# Designing a minibinder against a Polaribacter plasmid stabilization protein

The target was a plasmid stabilization protein from Polaribacter.

Target sequence: MIIKWTDLAYDSFEDEIDFIINKWNKKEALKFSVLVQGFLILLEENPYLGKMSSYKGFRQFVLSTQTKIWYKIDEKMEIIYISFFWNNKKHPTNLIKYLK

Starting minibinder: DNDEEILLEVEVLLTIVANIKEMVEEDDVNKKDLKSWIKVAKKILKELRKALKSAKSKNVKDAIQKLIDLVKKVIKKIEKMLQ

Predicted complex (target, then binder):
């Protein structure tokens, strides 16, 4: 399948990179970026790699102790939409906004 | 070629396999997810075998072999659940 990123996915990915740089360093942020790339390569061939969530059509995968990647599959178009990255240190009400 | 690069790849693959293992151990696993996870696990196994051949230091080779053994156990468990 083809992977496409939403605007929110780009923004939340950069937020995660900034969080990691501020908390640790650039080397750890690079490791996170490589992890995301490795996950997306596998996801492209295996769209159901992430677990189905309780939120309509969203799938999720744990990337780290603080970060999950959320995505949806358009089966008809054969597109995987990377919807957002979620950091569990953010307020839960923000998660509800992203799921709309 | 660079053992440091190999260790980074191995760390990524370990993270993905560890999360597959946790998901496989949950109560409400369906066959569609299991089929996806075993395909991914088999691909990871191939990548780890390539990494093992490329690694030079004994410590790196030992780490890769430990992960290979883990991935094989995960694959066997999924195969039993699909029977």
């Amino acid at each position: 399948m083809i992977i496409k990123w939403t605007d929110l996915a780009y923004d939340s990915f950069e937020d995660e990179i900034d969080f990691i740089i501020n908390k640790w360093n650039k080397k750890e942020a690079l490791k996170f970026s490589v992890l995301v790339q490795g996950f997306l390569i596998l996801l492209e061939e295996n769209p159901y790699l992430g677990k189905m969530s309780s939120y309509k059509g969203f799938r999720q995968f744990v990337l780290s102790t603080q970060t999950k990647i959320w995505y949806k599959i358009d089966e008809k178009m054969e597109i995987i939409y990377i919807s957002f990255f979620w950091n569990n240190k953010k307020h839960p009400t923000n998660l509800i906004k992203y799921l709309k | 070629d660079n053992d440091e690069e190999i260790l980074l790849e191995v760390e990524v693959l370990l993270t993905i396999v560890a999360n597959i293992k946790e998901m496989v151990e949950e109560d409400d696993v369906n066959k569609k997810d299991l089929k996806s996870w075993i395909k991914v696990a088999k691909k990871i196994l191939k990548e780890l075998r390539k990494a093992l051949k490329s690694a030079k230091s004994k410590n790196v080779k030992d780490a890769i072999q430990k992960l290979i053994d883990l991935v094989k156990k995960v694959i066997k468990k999924i195969e039993k659940m699909l029977q």

All structures and binding effects described here were computed, and none was measured.

## L8->F

For L8->F, the predicted outcome was a large loss of affinity against the starting design, the first incumbent. In binder helix 1, both leucine and phenylalanine lay against target K31 and V34, but the variant lost the contact between binder I16 and target F61. The bulky ring may have shifted how the helix sat. The mutation was dropped.

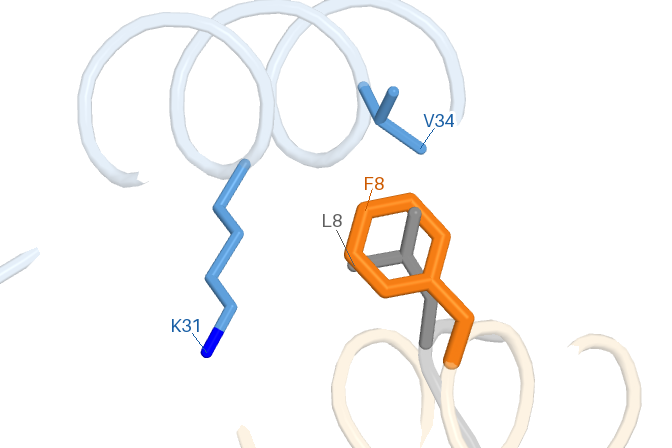
L8->F beside target K31 and V34, with the old side chain gray, the new one orange and target residues blue. The close-ups each come from a single predicted structure, whose polar contacts are dashed; only those that persist from model to model count as bonds in the text.

## E26->L

The E26->L variant was predicted to bind about as well as the incumbent. This binder loop glutamate had touched target K51 and formed a salt bridge with it. Leucine kept only the touch, suggesting that the charge pair added little. E26 stayed.

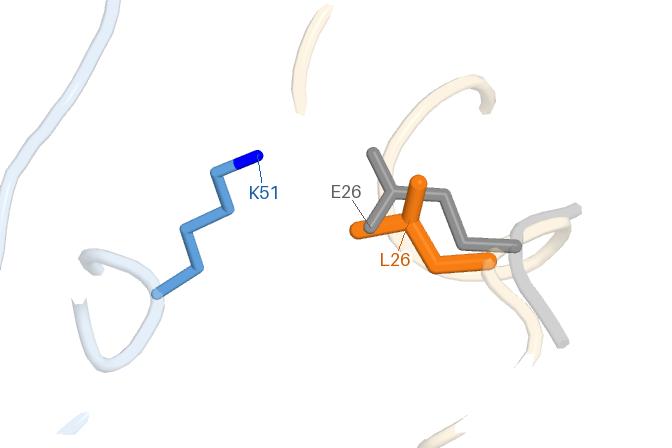
E26->L with target K51.

## N19->H

With N19->H, computed binding was much weaker. Like asparagine, histidine at this helix 1 position rested against target F61 and V62 and hydrogen-bonded to the V62 backbone. The contacts therefore did not explain the loss, though a rigid ring may fit poorly against this target strand. The mutation was discarded.

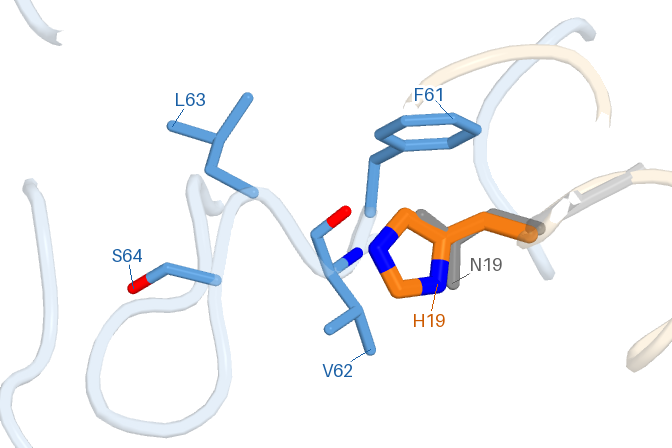
N19->H with target F61, V62, L63 and S64.

## D33->W

Predicted binding was severely impaired in the D33->W variant. In binder helix 2, aspartate had formed a salt bridge with target R59; tryptophan instead lay against target Y48, M52 and R59.

Other contacts rearranged. Binder T15 reached target L63, binder M23 traded target F61 for G50, binder S36 left target Y48, and binder W37 moved its hydrogen bond from the backbone of target L49 to that of Y48. The new contacts apparently could not make up for the missing charge and the disturbed fit, and D33 remained.

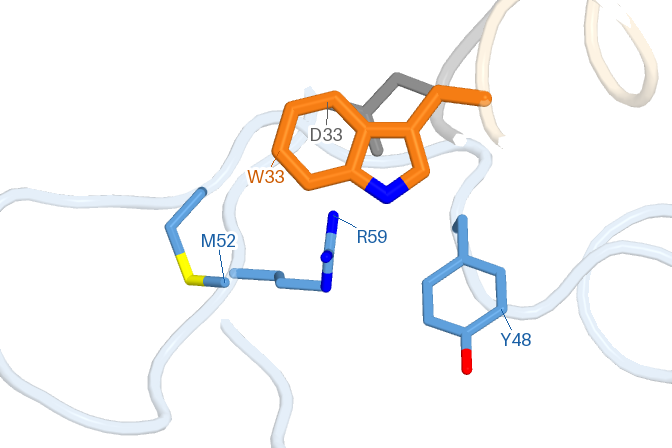
D33->W with target Y48, M52 and R59.

## D33->E

For D33->E, the prediction was a gain of affinity. Glutamate kept the salt bridge with target R59 while also touching target K51 and hydrogen-bonding to the backbone of target M52, although binder M23 lost its contact with K51. One extra methylene probably let the acid reach the target loop without giving up the arginine. This variant became the incumbent.

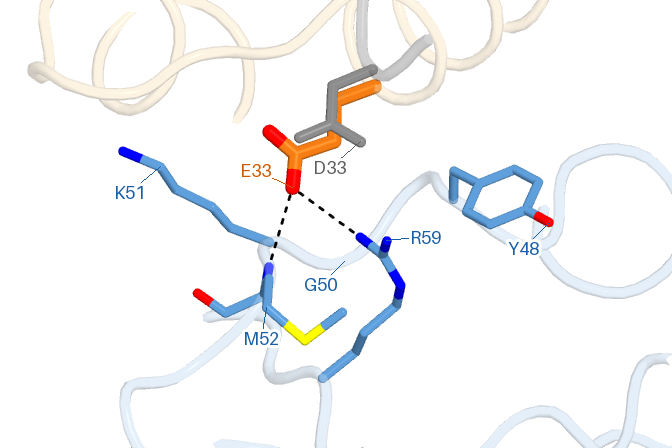
D33->E with target Y48, G50, K51, M52 and R59.

## E33->R

The E33->R variant was expected to bind far worse. Its placement on the target was too uncertain for any contacts to be read. Reversing the charge that had paired with target R59 was a plausible cause, and E33 was retained.

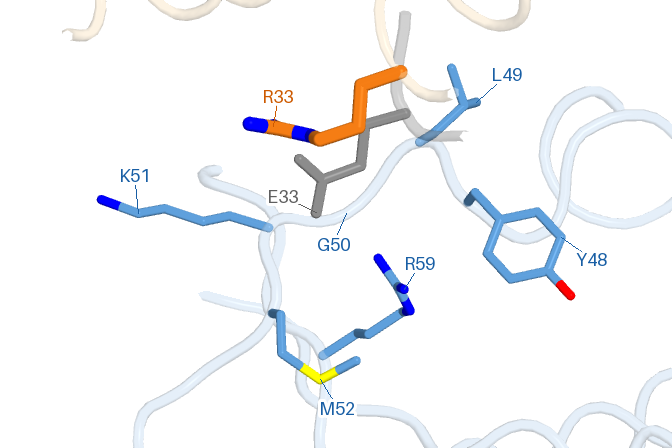
E33->R with target Y48, L49, G50, K51, M52 and R59.

## M23->Y

Computed binding was essentially unaltered by M23->Y. Methionine, in binder helix 1, had leaned on target F61. Tyrosine kept that contact, reached target K51 and V62, and hydrogen-bonded to the V62 backbone. The site evidently had room for a ring, but more contacts did not mean a better prediction, so M23 stayed.

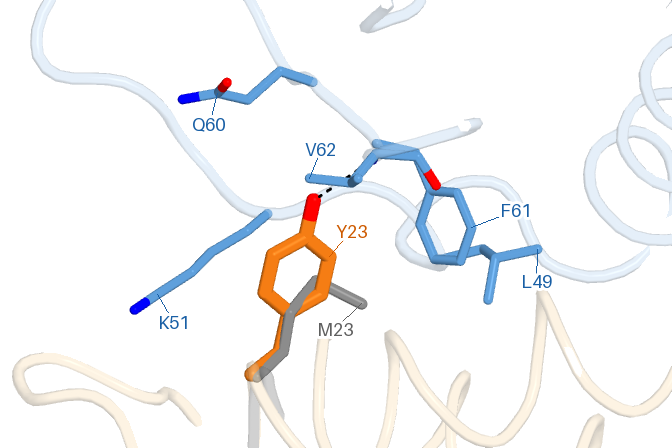
M23->Y with target L49, K51, Q60, F61 and V62.

## K39->N

Predicted binding was improved in the K39->N variant. Both side chains at this binder helix 2 position only grazed target N46, so direct contacts did not account for the gain. A small, neutral, polar residue may simply suit this edge of the interface. The new incumbent carried E33 and N39.

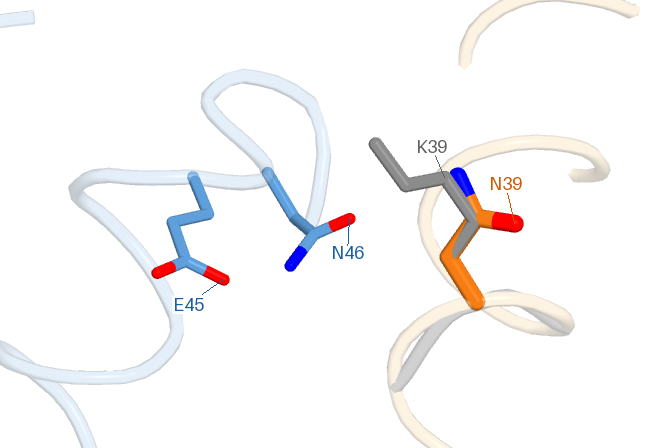
K39->N with target E45 and N46.

## K76->A

For K76->A, the predicted outcome was no real change in affinity. Neither residue at this position in binder helix 3 made lasting contact with the target, which fitted the result. The mutation was not kept.

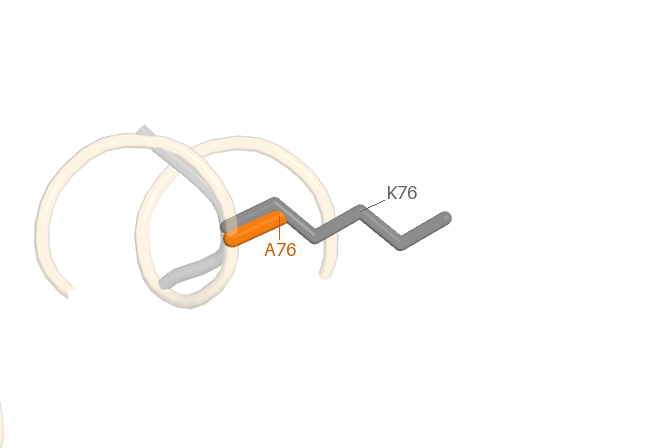
K76->A, with no target residue near enough to draw.

## E11->D

The E11->D variant was predicted to bind about the same. Glutamate, in binder helix 1, had lain against target K31 and formed a salt bridge with it, whereas the shorter aspartate made no persistent contact. That bridge thus appeared dispensable, though E11 remained in the incumbent.

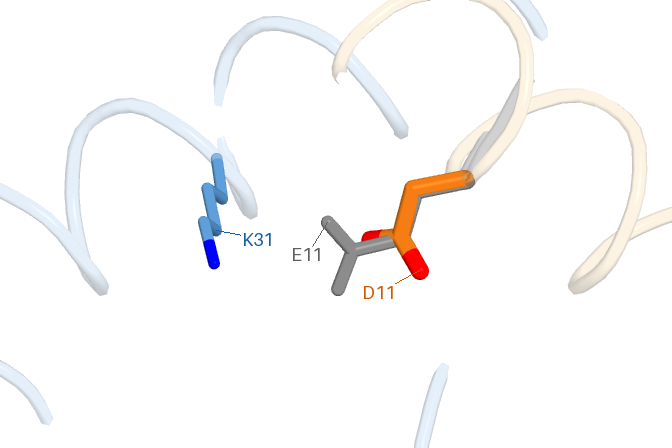
E11->D with target K31.

## D27->W

With D27->W, computed binding was weaker. The backbone of this binder loop residue had hydrogen-bonded to target K51, while tryptophan no longer engaged the target consistently. Because the lost bond came from the main chain, the side chain probably acted indirectly, by changing the loop's shape. D27 was kept.

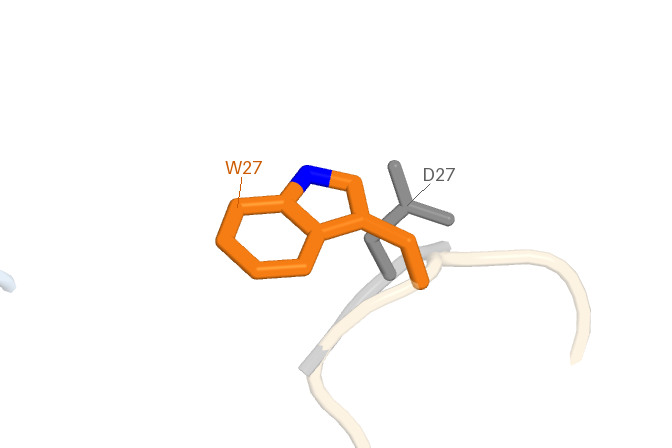
D27->W, with no target residue in drawing range.

## K32->E

Predicted binding was about unchanged in the K32->E variant. Lysine and glutamate in binder helix 2 both rested against target Y48. The contact likely relied on the aliphatic stem that the two share, with little regard for the charge at the tip. K32 stayed.

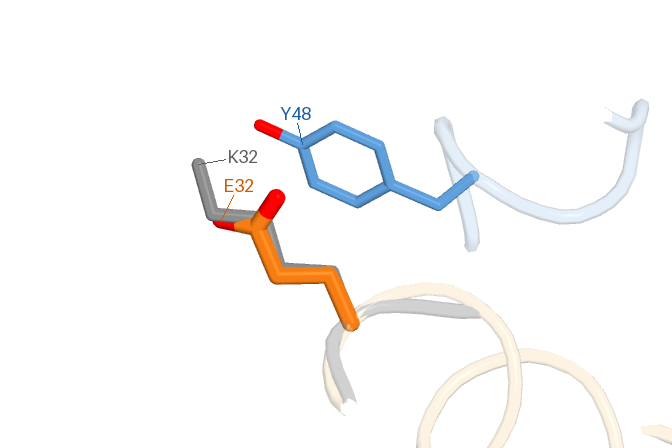
K32->E with target Y48.

## E33->R alongside N39

For E33->R, now made in the incumbent carrying N39, the prediction was a large loss of affinity. Arginine still touched target K51, but it lost the hydrogen bond to the target M52 backbone and put a positive charge near target R59, where the salt bridge had been. Binder S36 also lost its hydrogen bond to the backbone of target Y48. Together with the tryptophan result, this suggested that the site needs an acid, and E33 remained.

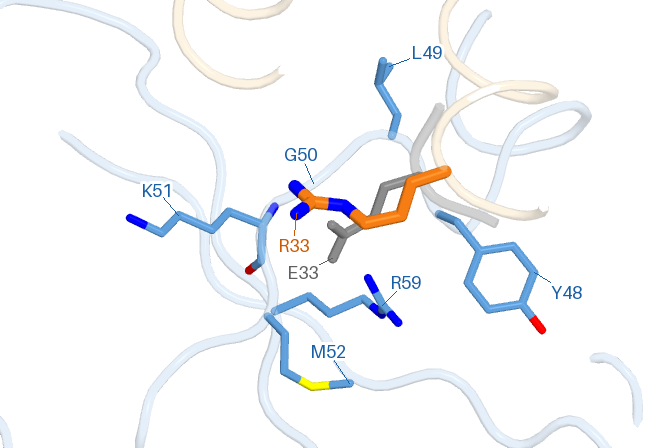
E33->R in the N39 background, with target Y48, L49, G50, K51, M52 and R59.

## E11->K

The E11->K variant was expected to bind worse and was dropped. Lysine replaced the salt bridge to target K31 with a close approach of like charges. Since aspartate had lost the same bridge at no evident cost, repulsion was the likelier cause. Removing an attraction and introducing a repulsion are different tests of a position.

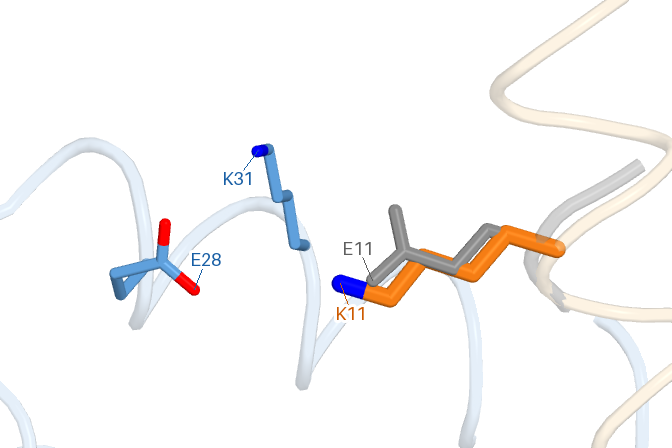
E11->K with target E28 and K31.

## N39->I

Computed binding was weaker with N39->I. Isoleucine, like asparagine and lysine before it, only brushed target N46, so the contacts again offered no explanation. A branched, hydrophobic side chain may be ill suited to this polar rim. N39 was retained.

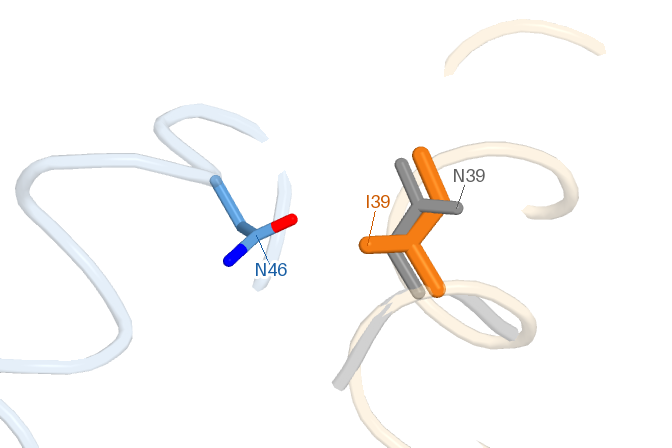
N39->I with target N46.

## W37->R

Predicted binding was largely unchanged in the W37->R variant. Tryptophan, in binder helix 2, had lain against target L49 and hydrogen-bonded to its backbone. Arginine did both and also bonded to the backbone of target G50, while binder E33 lost its contact with target K51. A large side chain with a hydrogen-bond donor seemed sufficient, aromatic or not. W37 stayed.

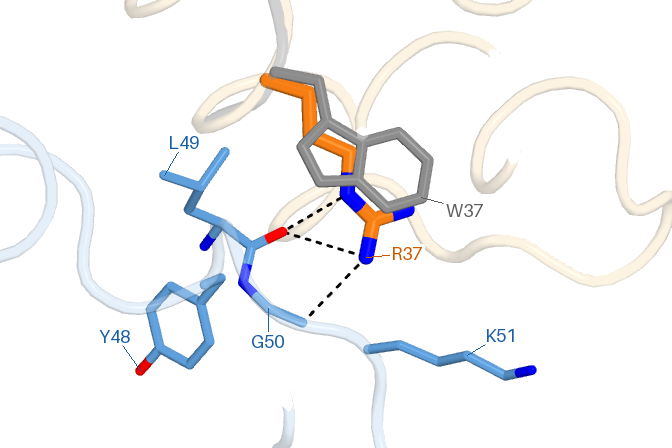
W37->R with target Y48, L49, G50 and K51.

## M23->E

For M23->E, the predicted outcome was a loss of affinity. Glutamate gave up methionine's contact with target F61 to touch target K51 and form a salt bridge with it, while binder E26 lost both of its interactions with that lysine. One bridge thus merely replaced another. Methionine and tyrosine had each reached F61, so losing that nonpolar contact was the probable cost. The mutation was set aside.

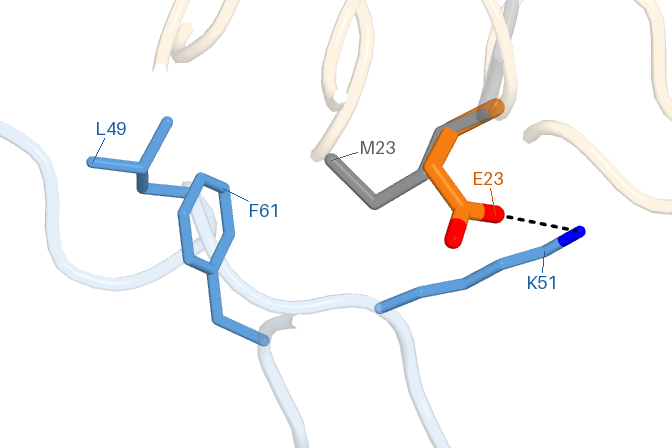
M23->E with target L49, K51 and F61.

## N19->Q

The N19->Q variant was predicted to bind better and became the incumbent. Glutamine stayed against target F61 and V62 but lost the hydrogen bond to the V62 backbone. Histidine had kept that bond and fared much worse, so the bond was a poor guide to the outcome. The longer, flexible amide may have settled more easily against the strand, though the contacts alone did not show why.

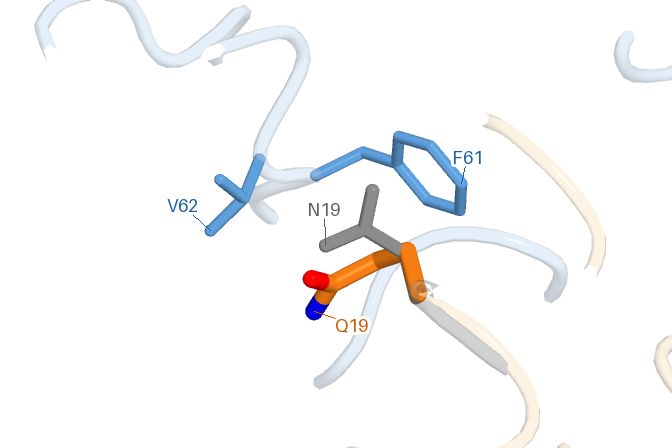
N19->Q with target F61 and V62.

## The final design

The best design combined D33->E, K39->N and N19->Q. It was predicted to bind far better than the starting design, and its interface was modelled with confidence.

Final minibinder: DNDEEILLEVEVLLTIVAQIKEMVEEDDVNKKELKSWINVAKKILKELRKALKSAKSKNVKDAIQKLIDLVKKVIKKIEKMLQ

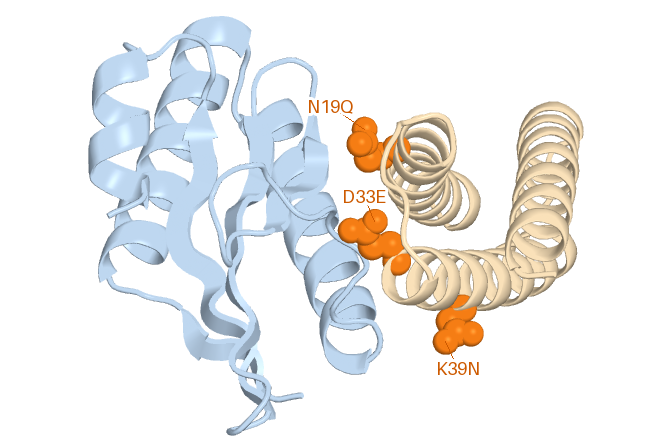
The final complex, with the target pale blue, the binder pale orange and the side chains that differ from the start as orange spheres.

## What this target wants from a binder

The predictions favored a largely nonpolar face on binder helix 1, with L8, V12, T15, I16, I20 and M23 covering target V34, L35, L42, L49 and F61. Of these, only positions 8 and 23 were varied. Leucine was much preferred to phenylalanine at 8, while 23 accepted methionine or tyrosine, both able to reach target F61. At binder position 19, against target F61 and V62, glutamine did best.

On binder helix 2, the clearest preference was for an acid at 33, ideally glutamate, which reached both target R59 and the M52 backbone. Position 37 took tryptophan or arginine, each donating a hydrogen bond to the target L49 backbone, and 39 favored asparagine over lysine or isoleucine. Binder S36, V40 and K43 were never varied, but in the final model S36 bonded to the target Y48 backbone, V40 met target L42, N46 and L49, and K43 paired with target E45. In the binder loop, aspartate was preferred to tryptophan at 27, whereas the charges at binder positions 26, 32 and 76 seemed to matter little.

Above all, the predictions favored keeping positive charge away from binder positions 11 and 33, which face target K31 and R59. They also argued against phenylalanine at 8, histidine at 19, tryptophan at 33, and trading the nonpolar contact at 23 for a salt bridge.